The gamma chain of chloroplast ATP synthase from flowering plants (Magnoliopsida) poses a mixed chemical problem. Across the helices and loop of this site, nonpolar side chains lie among arginines and lysines, so a binder faces both surfaces that shun water and charges that are costly to bury.

Target sequence: MACSLSFSSSVSTFHLPTTTQSTQAPPNNATTLPTTNPIQCANLRELRDRIGSVKNTQKITEAMKLVAAAKVRRAQEAVVNGRPFSETLVEVLYNMNEQLQTEDVDVPLTKIRTVKKVALMVVTGDRGLCGGFNNMLLKKAESRIAELKKLGVDYTIISIGKKGNTYFIRRPEIPVDRYFDGTNLPTAKEAQAIADDVFSLFVSEEVDKVEMLYTKFVSLVKSDPVIHTLLPLSPKGEICDINGKCVDAAEDELFRLTTKEGKLTVERDMIKTETPAFSPILEFEQDPAQILDALLPLYLNSQILRALQESLASELAARMTAMSNATDNANELKKTLSINYNRARQAKITGEILEIVAGANACV

Starting minibinder, 80 residues: SRRRRRRRALRRLQRLLPRFLDKDLDDDDLEDLVDRIEDTMDEIFNDDDDDDDGDSLFRELVDVFDDIKRDKFDDDDDDD

In silico complex, binder last:
């Protein structure tokens, strides 16, 4: 370092001003005057602007995370409050259906018939910014479609949610019966509109089975894409996998997300349904078929509304996680850019000092 | 066109951001504002590539804010 000053005294030649001024464009030309100052200012300005953009990203993703968290709590309450009614209604309907089958009563709406066509309901969200939430569900839907094709079973899609709607519109080879918009606030009215369509398809025998694919809310960090058989109403249920192996529908309602070998996996848990003792509710004086016809619309509405609510809670939890990750990434980049900005600023200052020293040595 | 739609979405986001920075927003007003920002961003993303790790989301958001700064500069040239 001290040797550089001795070397500087030997540089009595005026280098920097002459070198800088030796932009030897011919005098008869258009002047493209690219100066080092605009380029250096642009680099420092670009870094400062980038840091500002990263700070703004951090602020907005953190706010979006907090809003999603508040919405998850409200959606979670709706799920929890609705579960006892939904589960009790399912128990009542299964018990009535089993008693009707035992008594050899011909009830057309509860009969299990040969499955030739399945309506597959696919519940997605209306918005992105939720990580792989919608993509993972749509991959599950494609997998189910492949299973149905391998079984030789025809199918049609009932798409619920704008992301799914866009997905299936782009794929006209996939038959879609109807599109429904999703909502940020599922209501019984919206669930009823979907239930009416599903009921019409099943009663008219256009489809023999209705399956509902949605994302079940487990926790803030965990959700399960599940397939739930909505119709026919069967105490034992039957869902067949791609290999033709069939299981109870009640077992699929207990579809659980689990961790195996450090990987997130989905497994089917089997719980055998036992024939219950007589329920006083099932001993009504009215015609059991007439009671079942009155309860089926309530069942469909309740199950569809439950699925919409759970899917919304899962979407919001996924959005909260995606925003948290984006906030963390913004913080990491902000730190890196701040270091780079300070280093570039210091290098500019050092270069300016060297120019001043070289100019002073050139002076007499 | 897609480029024109993106530009409108960027201008809408530019109008929303100063309100977001207002410290006096109550929880209901903040939620409404965030909802409108999310809708606008969903138009911008066209998001076949939405990821769990948030890296794609983060990179796109930073690019959006950089585009806002450039469009603010470029919009001065679009005399209406």
């Amino acid at each position: 370092m001290a040797c550089s000053l001795s070397f500087s005294s030997s540089v009595s030649t005026f280098h920097l001003p002459t070198t800088t001024q030796s932009t030897q464009a011919p005098p008869n030309n258009a002047t493209t005057l690219p100066t080092t100052n605009p380029i250096q200012c642009a680099n420092l300005r670009e870094l400062r602007d980038r840091i500002g953009s990263v700070k703004n990203t951090q602020k907005i993703t953190e706010a979006m995370k907090l809003v999603a968290a508040a919405k998850v709590r409200r959606a979670q309450e709706a799920v929890v409050n609705g579960r006892p009614f939904s589960e009790t209604l399912v128990e009542v309907l299964y018990n009535m259906n089993e008693q009707l089958q035992t008594e050899d009563v011909d009830v057309p709406l509860t009969k299990i018939r040969t499955v030739k066509k399945v309506a597959l309901m696919v519940v997605t969200g209306d918005r992105g910014l939720c990580g792989g939430f919608n993509n993972m569900l749509l991959k599950k839907a494609e997998s189910r479609i492949a299973e149905l094709k391998k079984l030789g079973v025809d199918y049609t899609i009932i798409s619920i949610g704008k992301k799914g709607n866009t997905y299936f519109i782009r794929r006209p080879e996939i038959p879609v019966d109807r599109y429904f918009d999703g909502t940020n606030l599922p209501t019984a009215k919206e669930a009823q509109a979907i239930a009416d369509d599903v009921f019409s398809l099943f009663v008219s025998e256009e489809v023999d089975k209705v399956e509902m694919l949605y994302t079940k809310f487990v926790s803030l960090v965990k959700s399960d894409p599940v397939i739930h058989t909505l119709l026919p109403l069967s105490p034992k249920g039957e869902i067949c996998d791609i290999n033709g192996k069939c299981v109870d529908a009640a077992e699929d309602e207990l579809f659980r997300l689990t961790t195996k070998e450090g990987k997130l996996t989905v497994e089917r848990d089997m719980i055998k349904t036992e024939t219950p003792a007589f329920s006083p509710i099932l001993e009504f004086e009215q015609d059991p078929a007439q009671i079942l016809d009155a309860l089926l619309p309530l069942y469909l509405n309740s199950q569809i509304l439950r699925a919409l609510q759970e899917s919304l809670a899962s979407e919001l939890a996924a959005r909260m996680t995606a925003m948290s990750n984006a906030t963390d990434n913004a913080n990491e980049l902000k730190k890196t850019l701040s270091i780079n900005y300070n280093r570039a600023r210091q290098a500019k200052i050092t270069g300016e000092i060297l120019e001043i020293v070289a100019g002073a040595n050139a002076c007499v | 066109s897609r480029r024109r739609r993106r530009r409108r979405a960027l201008r809408r986001l530019q109008r929303l951001l100063p309100r977001f920075l207002d410290k006096d927003l109550d929880d209901d007003d903040l939620e409404d504002l965030v909802d409108r920002i999310e809708d606008t961003m969903d138009e911008i993303f066209n998001d076949d590539d939405d990821d769990d790790d948030g890296d794609s989301l983060f990179r796109e958001l930073v690019d959006v804010f950089d585009d806002i700064k450039r469009d603010k500069f470029d919009d001065d040239d679009d005399d209406d």

All structures and binding effects here are inferred by computation, not observed in experiments. Mutations are always in the binder.

## Candidate 1

With glutamate in place of Asn46 and isoleucine in place of Asp50, predicted affinity is about the same. Neither residue at loop position 46 holds a target contact. Isoleucine gives up Asp50's hydrogen bond to the backbone of target Leu129, suggesting that this bond is dispensable. The starting design stays.

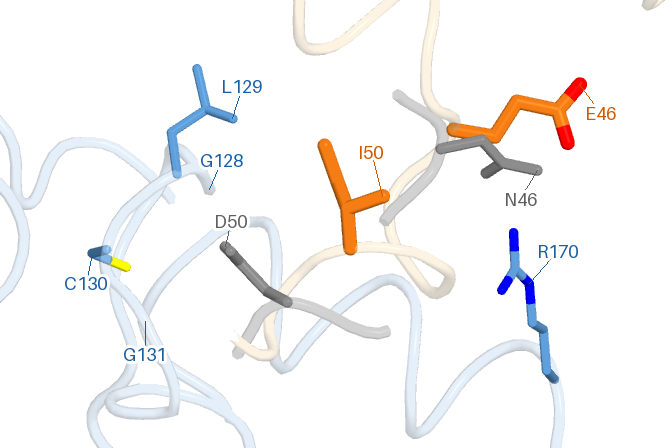
Ile50 and Glu46 with target Leu129 and Gly131; old side chains are gray, new ones orange and target residues blue. Here and below, any dashes link polar atoms that lie close in one sampled model; the text counts only contacts that most of the models share.

## Candidate 2

Lysine in place of Glu31 and glutamate in place of Asp35 leave predicted binding little changed. In helix 2, position 31 trades a salt bridge with target Arg74 for a like-charge encounter, while Glu35 pairs with target Lys71 but no longer Arg127. The contacts do not explain this tolerance. Neither mutation is kept.

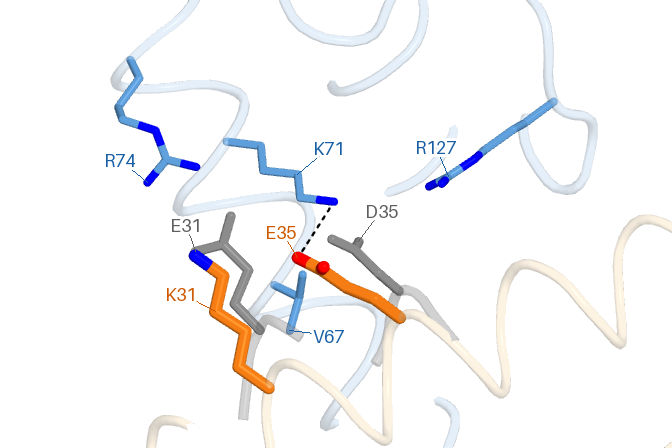
Lys31 and Glu35 with target Lys71, Arg74 and Arg127.

## Candidate 3

A candidate with lysine in place of Leu21 and alanine in place of Gly54 is predicted to bind about as well as the start. Both original residues are marginal: Leu21 in helix 1 grazes target Lys59, and Gly54 in helix 3 skims the surface around target Asn325. There is probably little to lose, and the start stands.

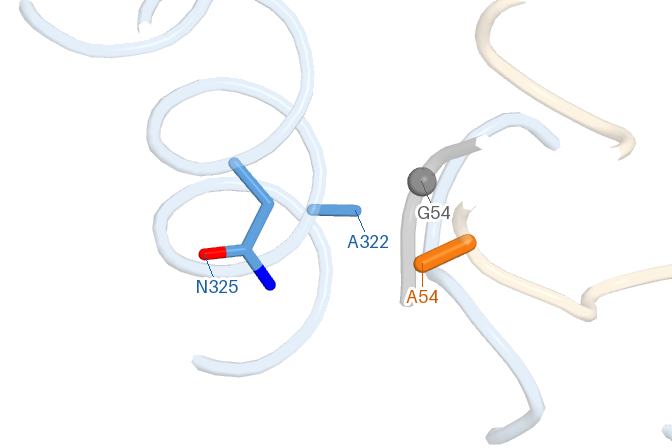
Ala54 with target Ala322 and Asn325.

## Candidate 4

Leucine in place of Val34, methionine in place of Glu38 and leucine in place of Phe65 give similar predicted affinity. Leu34 shifts from target Met64 and Val67 to Ala63, and Met38 replaces a salt bridge to target Arg127 with packing. Leu65 still covers target Asn56 and Thr57, though not Ser53 or Ile60. Alternative nonpolar contacts seem to suffice, but nothing is carried forward.

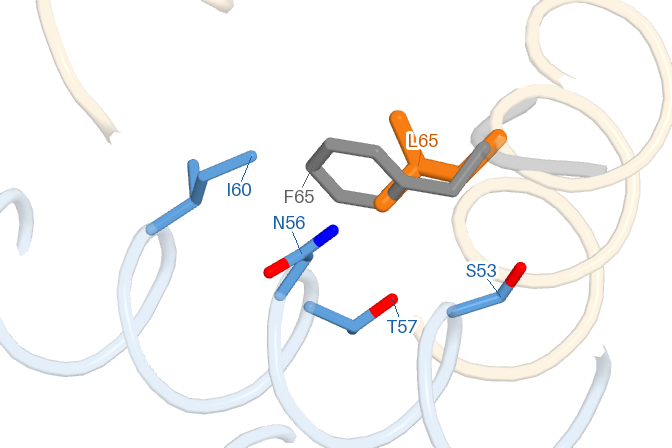
Leu65 with target Ser53, Asn56, Thr57 and Ile60.

## Candidate 5

With isoleucine in place of Asp50, alanine in place of Gly54 and asparagine in place of Phe65, predicted affinity falls. The Phe65 ring spans target Ser53, Asn56, Thr57 and Ile60, whereas the small, polar asparagine reaches only Ser53. The other two mutations appear in neutral candidates, so lost nonpolar cover at 65 is the likeliest cause, though it is not isolated. The candidate is dropped.

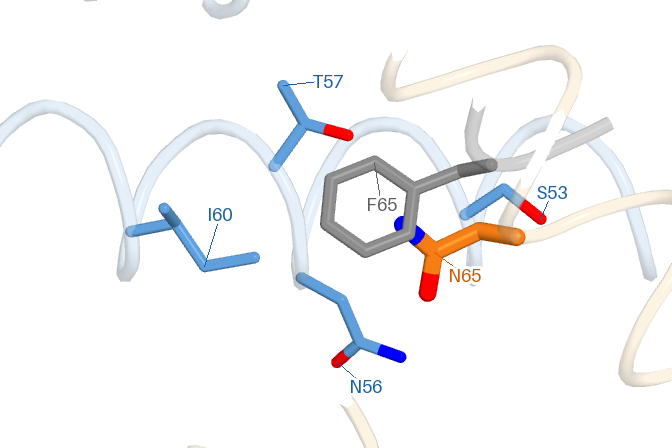
Asn65 with target Ser53, Asn56, Thr57 and Ile60.

## Candidate 6

Serine in place of Asp53 and asparagine in place of Leu61 yield a candidate predicted to bind far worse. The binder's loop loses a backbone hydrogen bond with target Asn325, and Asn61 hardly reaches target Thr57, against which leucine rests. Placing an amide in a nonpolar contact is plausibly costly, but either mutation could contribute. The start remains the best design so far.

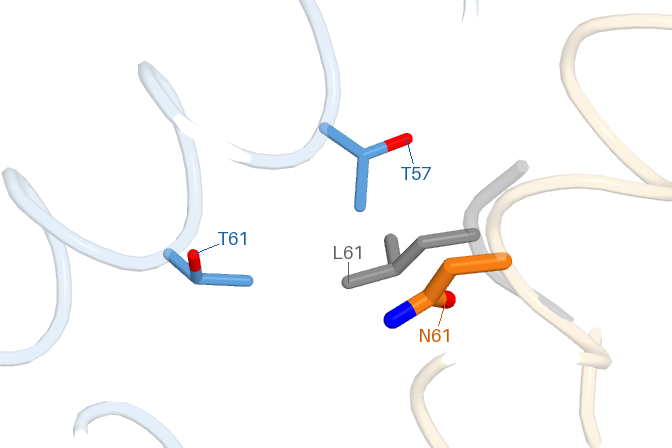
Asn61 with target Thr57 and Thr61.

## Candidate 7

With leucine in place of Phe45, proline in place of Gly54 and valine in place of Phe58, predicted affinity rises. Leu45 loosens its contact with target Leu129, which binder Leu57 now meets. Val58 keeps target Ala326, Asn329 and Ala330 but loses Leu333, and Pro54 has no stable partner. These contacts do not explain the gain; proline may stiffen the beginning of helix 3, though its effect is not separable. All three mutations are carried forward.

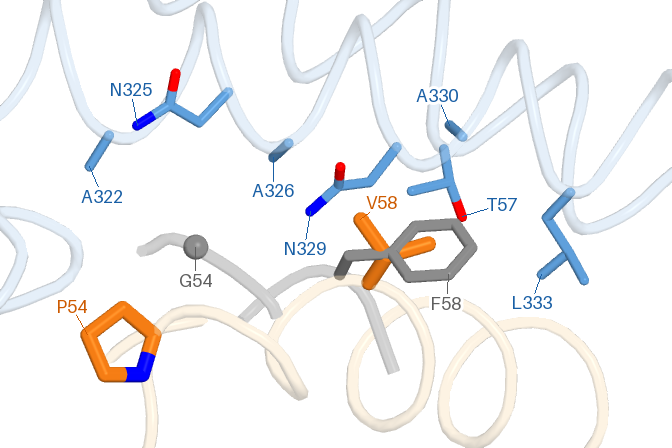
Val58 and Pro54 with target Asn325, Ala326, Asn329, Ala330 and Leu333.

## Candidate 8

Asparagine in place of Phe20 and methionine in place of Lys69 leave predicted affinity level with candidate 7. Position 20 lets go of target Lys59, Ile60 and Ala63, but binder Leu21 and Asp22 pick up Ile60 and Lys59, perhaps compensating. Met69 lies against target Asp49 and Ser53 without lysine's hydrogen bond. Neither is retained.

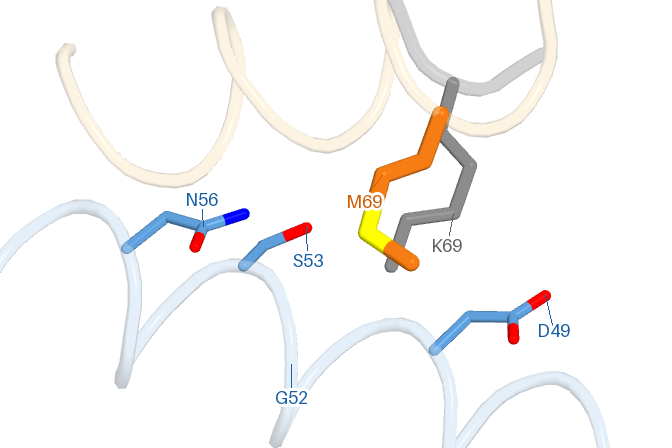
Met69 with target Asp49 and Ser53.

## Candidate 9

With glutamate in place of the binder's Asp49 and threonine in place of Asp55, predicted binding holds steady. Loop position 49 moves its glancing contact from target Lys163 to Asn135, and position 55 still only brushes target Asn329. Such light contacts probably contribute little. Candidate 7 stays.

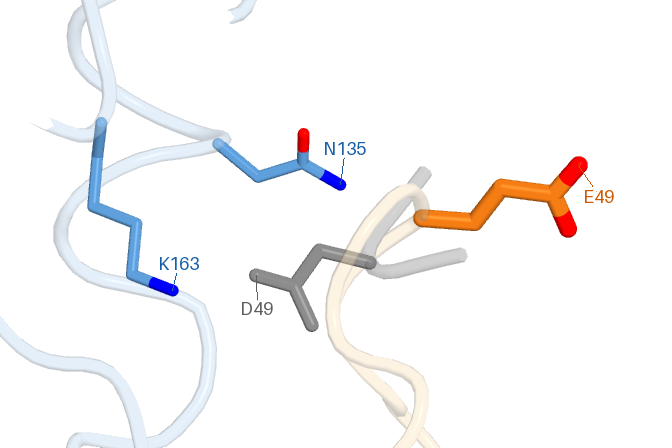
Glu49 with target Asn135 and Lys163.

## Candidate 10

Arginine in place of Asp35 and phenylalanine in place of Leu61 make little difference to predicted affinity. Phe61 extends beyond target Thr57 to Ile60, Thr61, Met64 and Leu129. Arg35 forfeits salt bridges with target Lys71 and Arg127 and brings positive charge beside the latter. Broader packing may offset poorer charge pairing, or both may matter little. Neither is adopted.

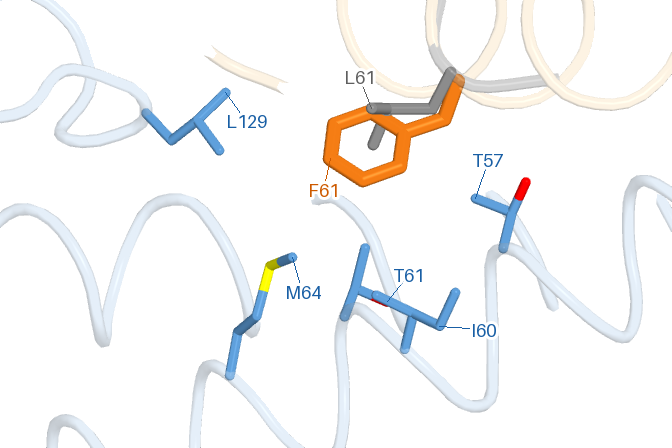
Phe61 with target Thr57, Ile60, Thr61, Met64 and Leu129.

## Candidate 11

With glutamine in place of Glu31, aspartate in place of Leu57 and glutamate in place of Asp66, predicted affinity falls sharply. Gln31 loses the salt bridge to target Arg74, Asp57 abandons target Leu129, and Glu66 still pairs with target Arg50. Candidate 2 tolerates losing that Arg74 bridge, so suspicion falls on the charge introduced at nonpolar position 57, without proof. Candidate 7 remains the best design so far.

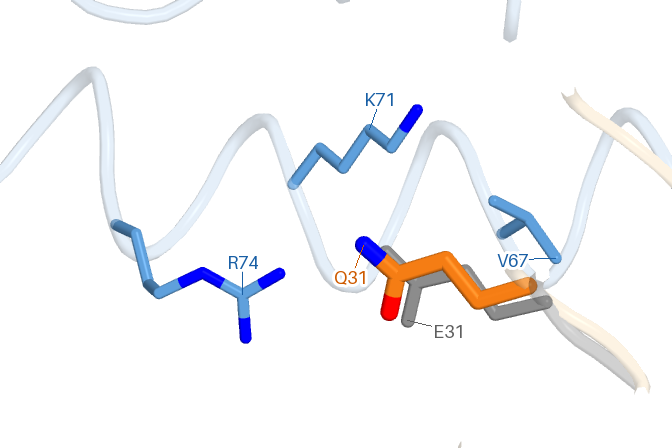
Gln31 with target Val67, Lys71 and Arg74.

## Candidate 12

Asparagine in place of Asp52 and glutamate in place of Asp66 produce no clear change in predicted binding. Position 52 only skirts the target loop around Gly131 either way. Glu66 loses a hydrogen bond to target Ser53 but preserves the Arg50 salt bridge, and now looks an unlikely sole cause of the preceding fall. Both mutations are set aside.

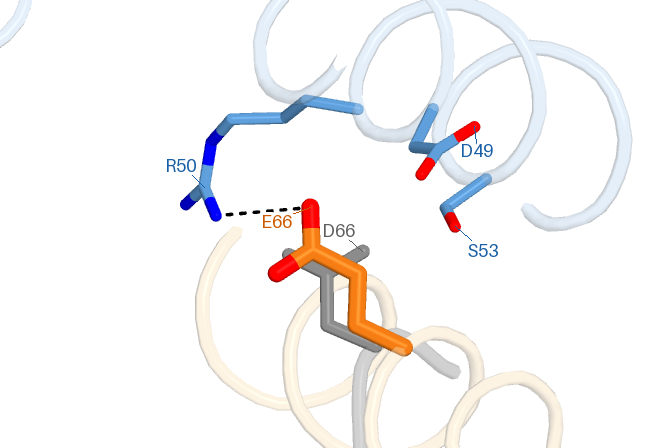
Glu66 with target Asp49, Arg50 and Ser53.

## Candidate 13

A candidate with glutamine in place of Asp48 and leucine in place of Glu60 is predicted to bind better. Neither position, in the loop and helix 3 respectively, steadily touches the target before or after. Elsewhere, binder Glu38 and Met41 gain packing against target Leu129, and binder Leu17 takes over from Ile37 at target Ile60. The effect seems indirect, perhaps through reduced repulsion within a very acidic binder. Both mutations are carried forward.

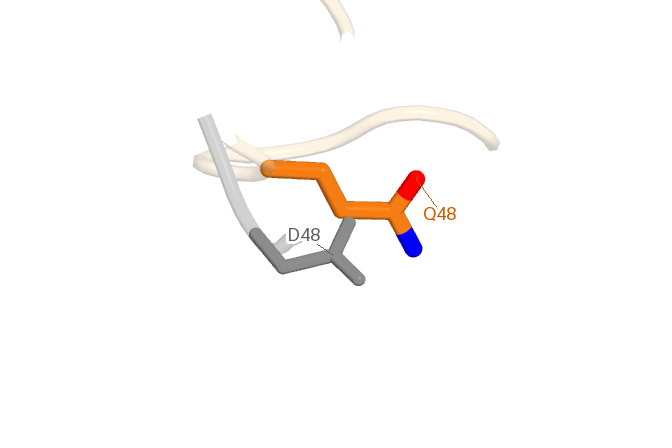
Gln48, with no target residue near enough to draw.

## Candidate 14

With alanine in place of Asp55, alanine in place of Arg59 and leucine in place of Asp74, predicted affinity roughly matches candidate 13. Ala55 cannot keep aspartate's hydrogen bond to target Asn329, though new packing there by binder Val58 may compensate. The other two helix 3 positions have no lasting target contact. None is kept.

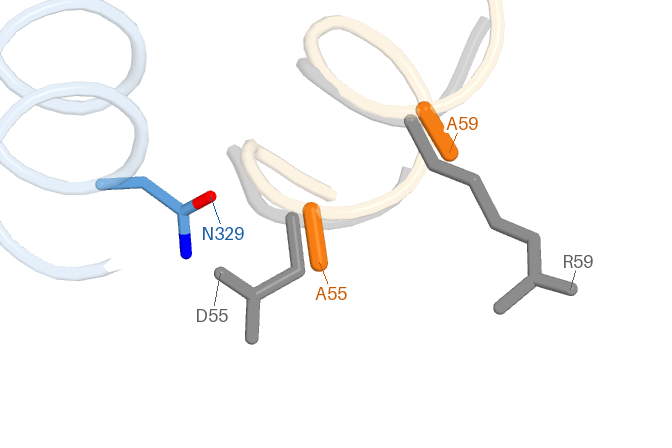
Ala55 and Ala59 with target Asn329.

## Candidate 15

Histidine in place of Arg6, threonine in place of Lys23 and glutamate in place of Asp63 leave predicted binding much as it is. Positions 6 and 23 do not engage the target. Glu63 loses the salt bridge to target Arg50, possibly tolerable because binder Asp66 also pairs with that arginine. Candidate 13 stands.

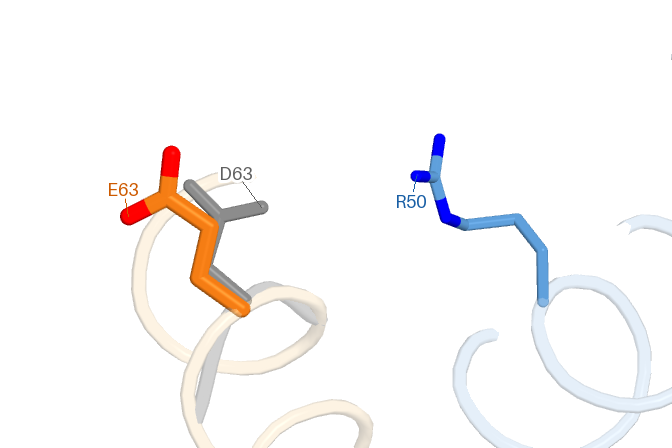
Glu63 with target Arg50.

## Candidate 16

With phenylalanine in place of Leu45 and glutamate in place of Asp66, predicted affinity is essentially unchanged. Phe45 restores packing against target Leu129, hinting that Leu45 is not essential to candidate 7's gain. Glu66 holds target Arg50 but loses the hydrogen bonding to Ser53, and binder Asp63 loses its salt bridge. Neither mutation is adopted.

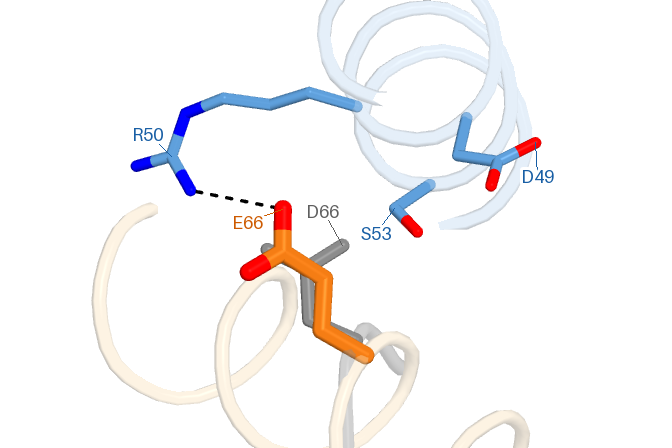
Glu66 beside target Asp49, Arg50 and Ser53.

## What the predictions favor

Candidate 13 is the best design overall, predicted to bind better than the start through a confidently modelled interface. It carries Leu45, Gln48, Pro54, Val58 and Leu60.

Final sequence: SRRRRRRRALRRLQRLLPRFLDKDLDDDDLEDLVDRIEDTMDEILNDQDDDDDPDSLVRLLVDVFDDIKRDKFDDDDDDD

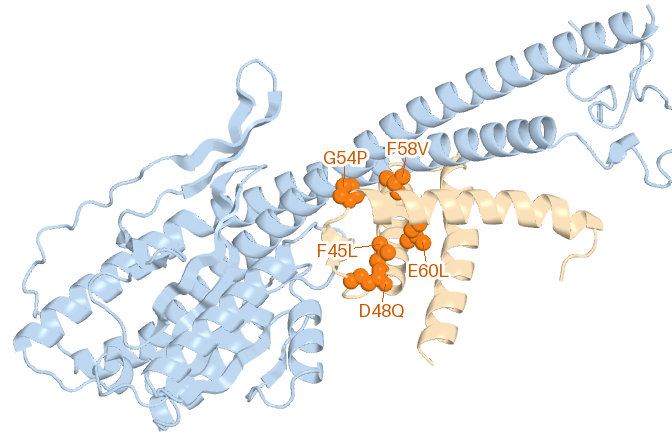
The final complex, with the target pale blue, the binder pale orange and side chains that differ from the start as orange spheres.

The predictions favor a nonpolar face on binder helix 3: Leu57 against target Met323 and Ala326, leucine or phenylalanine at 61 against target Thr57, and phenylalanine or leucine at 65 over target Asn56 and Thr57. Binder Pro54 and Val58 fit beside target Ala326. In helix 2, Val34 and Met41 cover target Met64, Val67 and Leu129 between them.

Around this core, acidic side chains meet the target's positive charges. Binder positions 31, 35, 38, 39 and 42 face target Lys71, Arg74, Arg127 and Lys163, while 63 and 66 face target Arg50. Several of these salt bridges appear replaceable, and removing acids that have no target partner may help.

The main thing to avoid is a small polar or charged residue at binder position 57, 61 or 65. Although none is tested alone, every candidate carrying one is predicted to bind worse.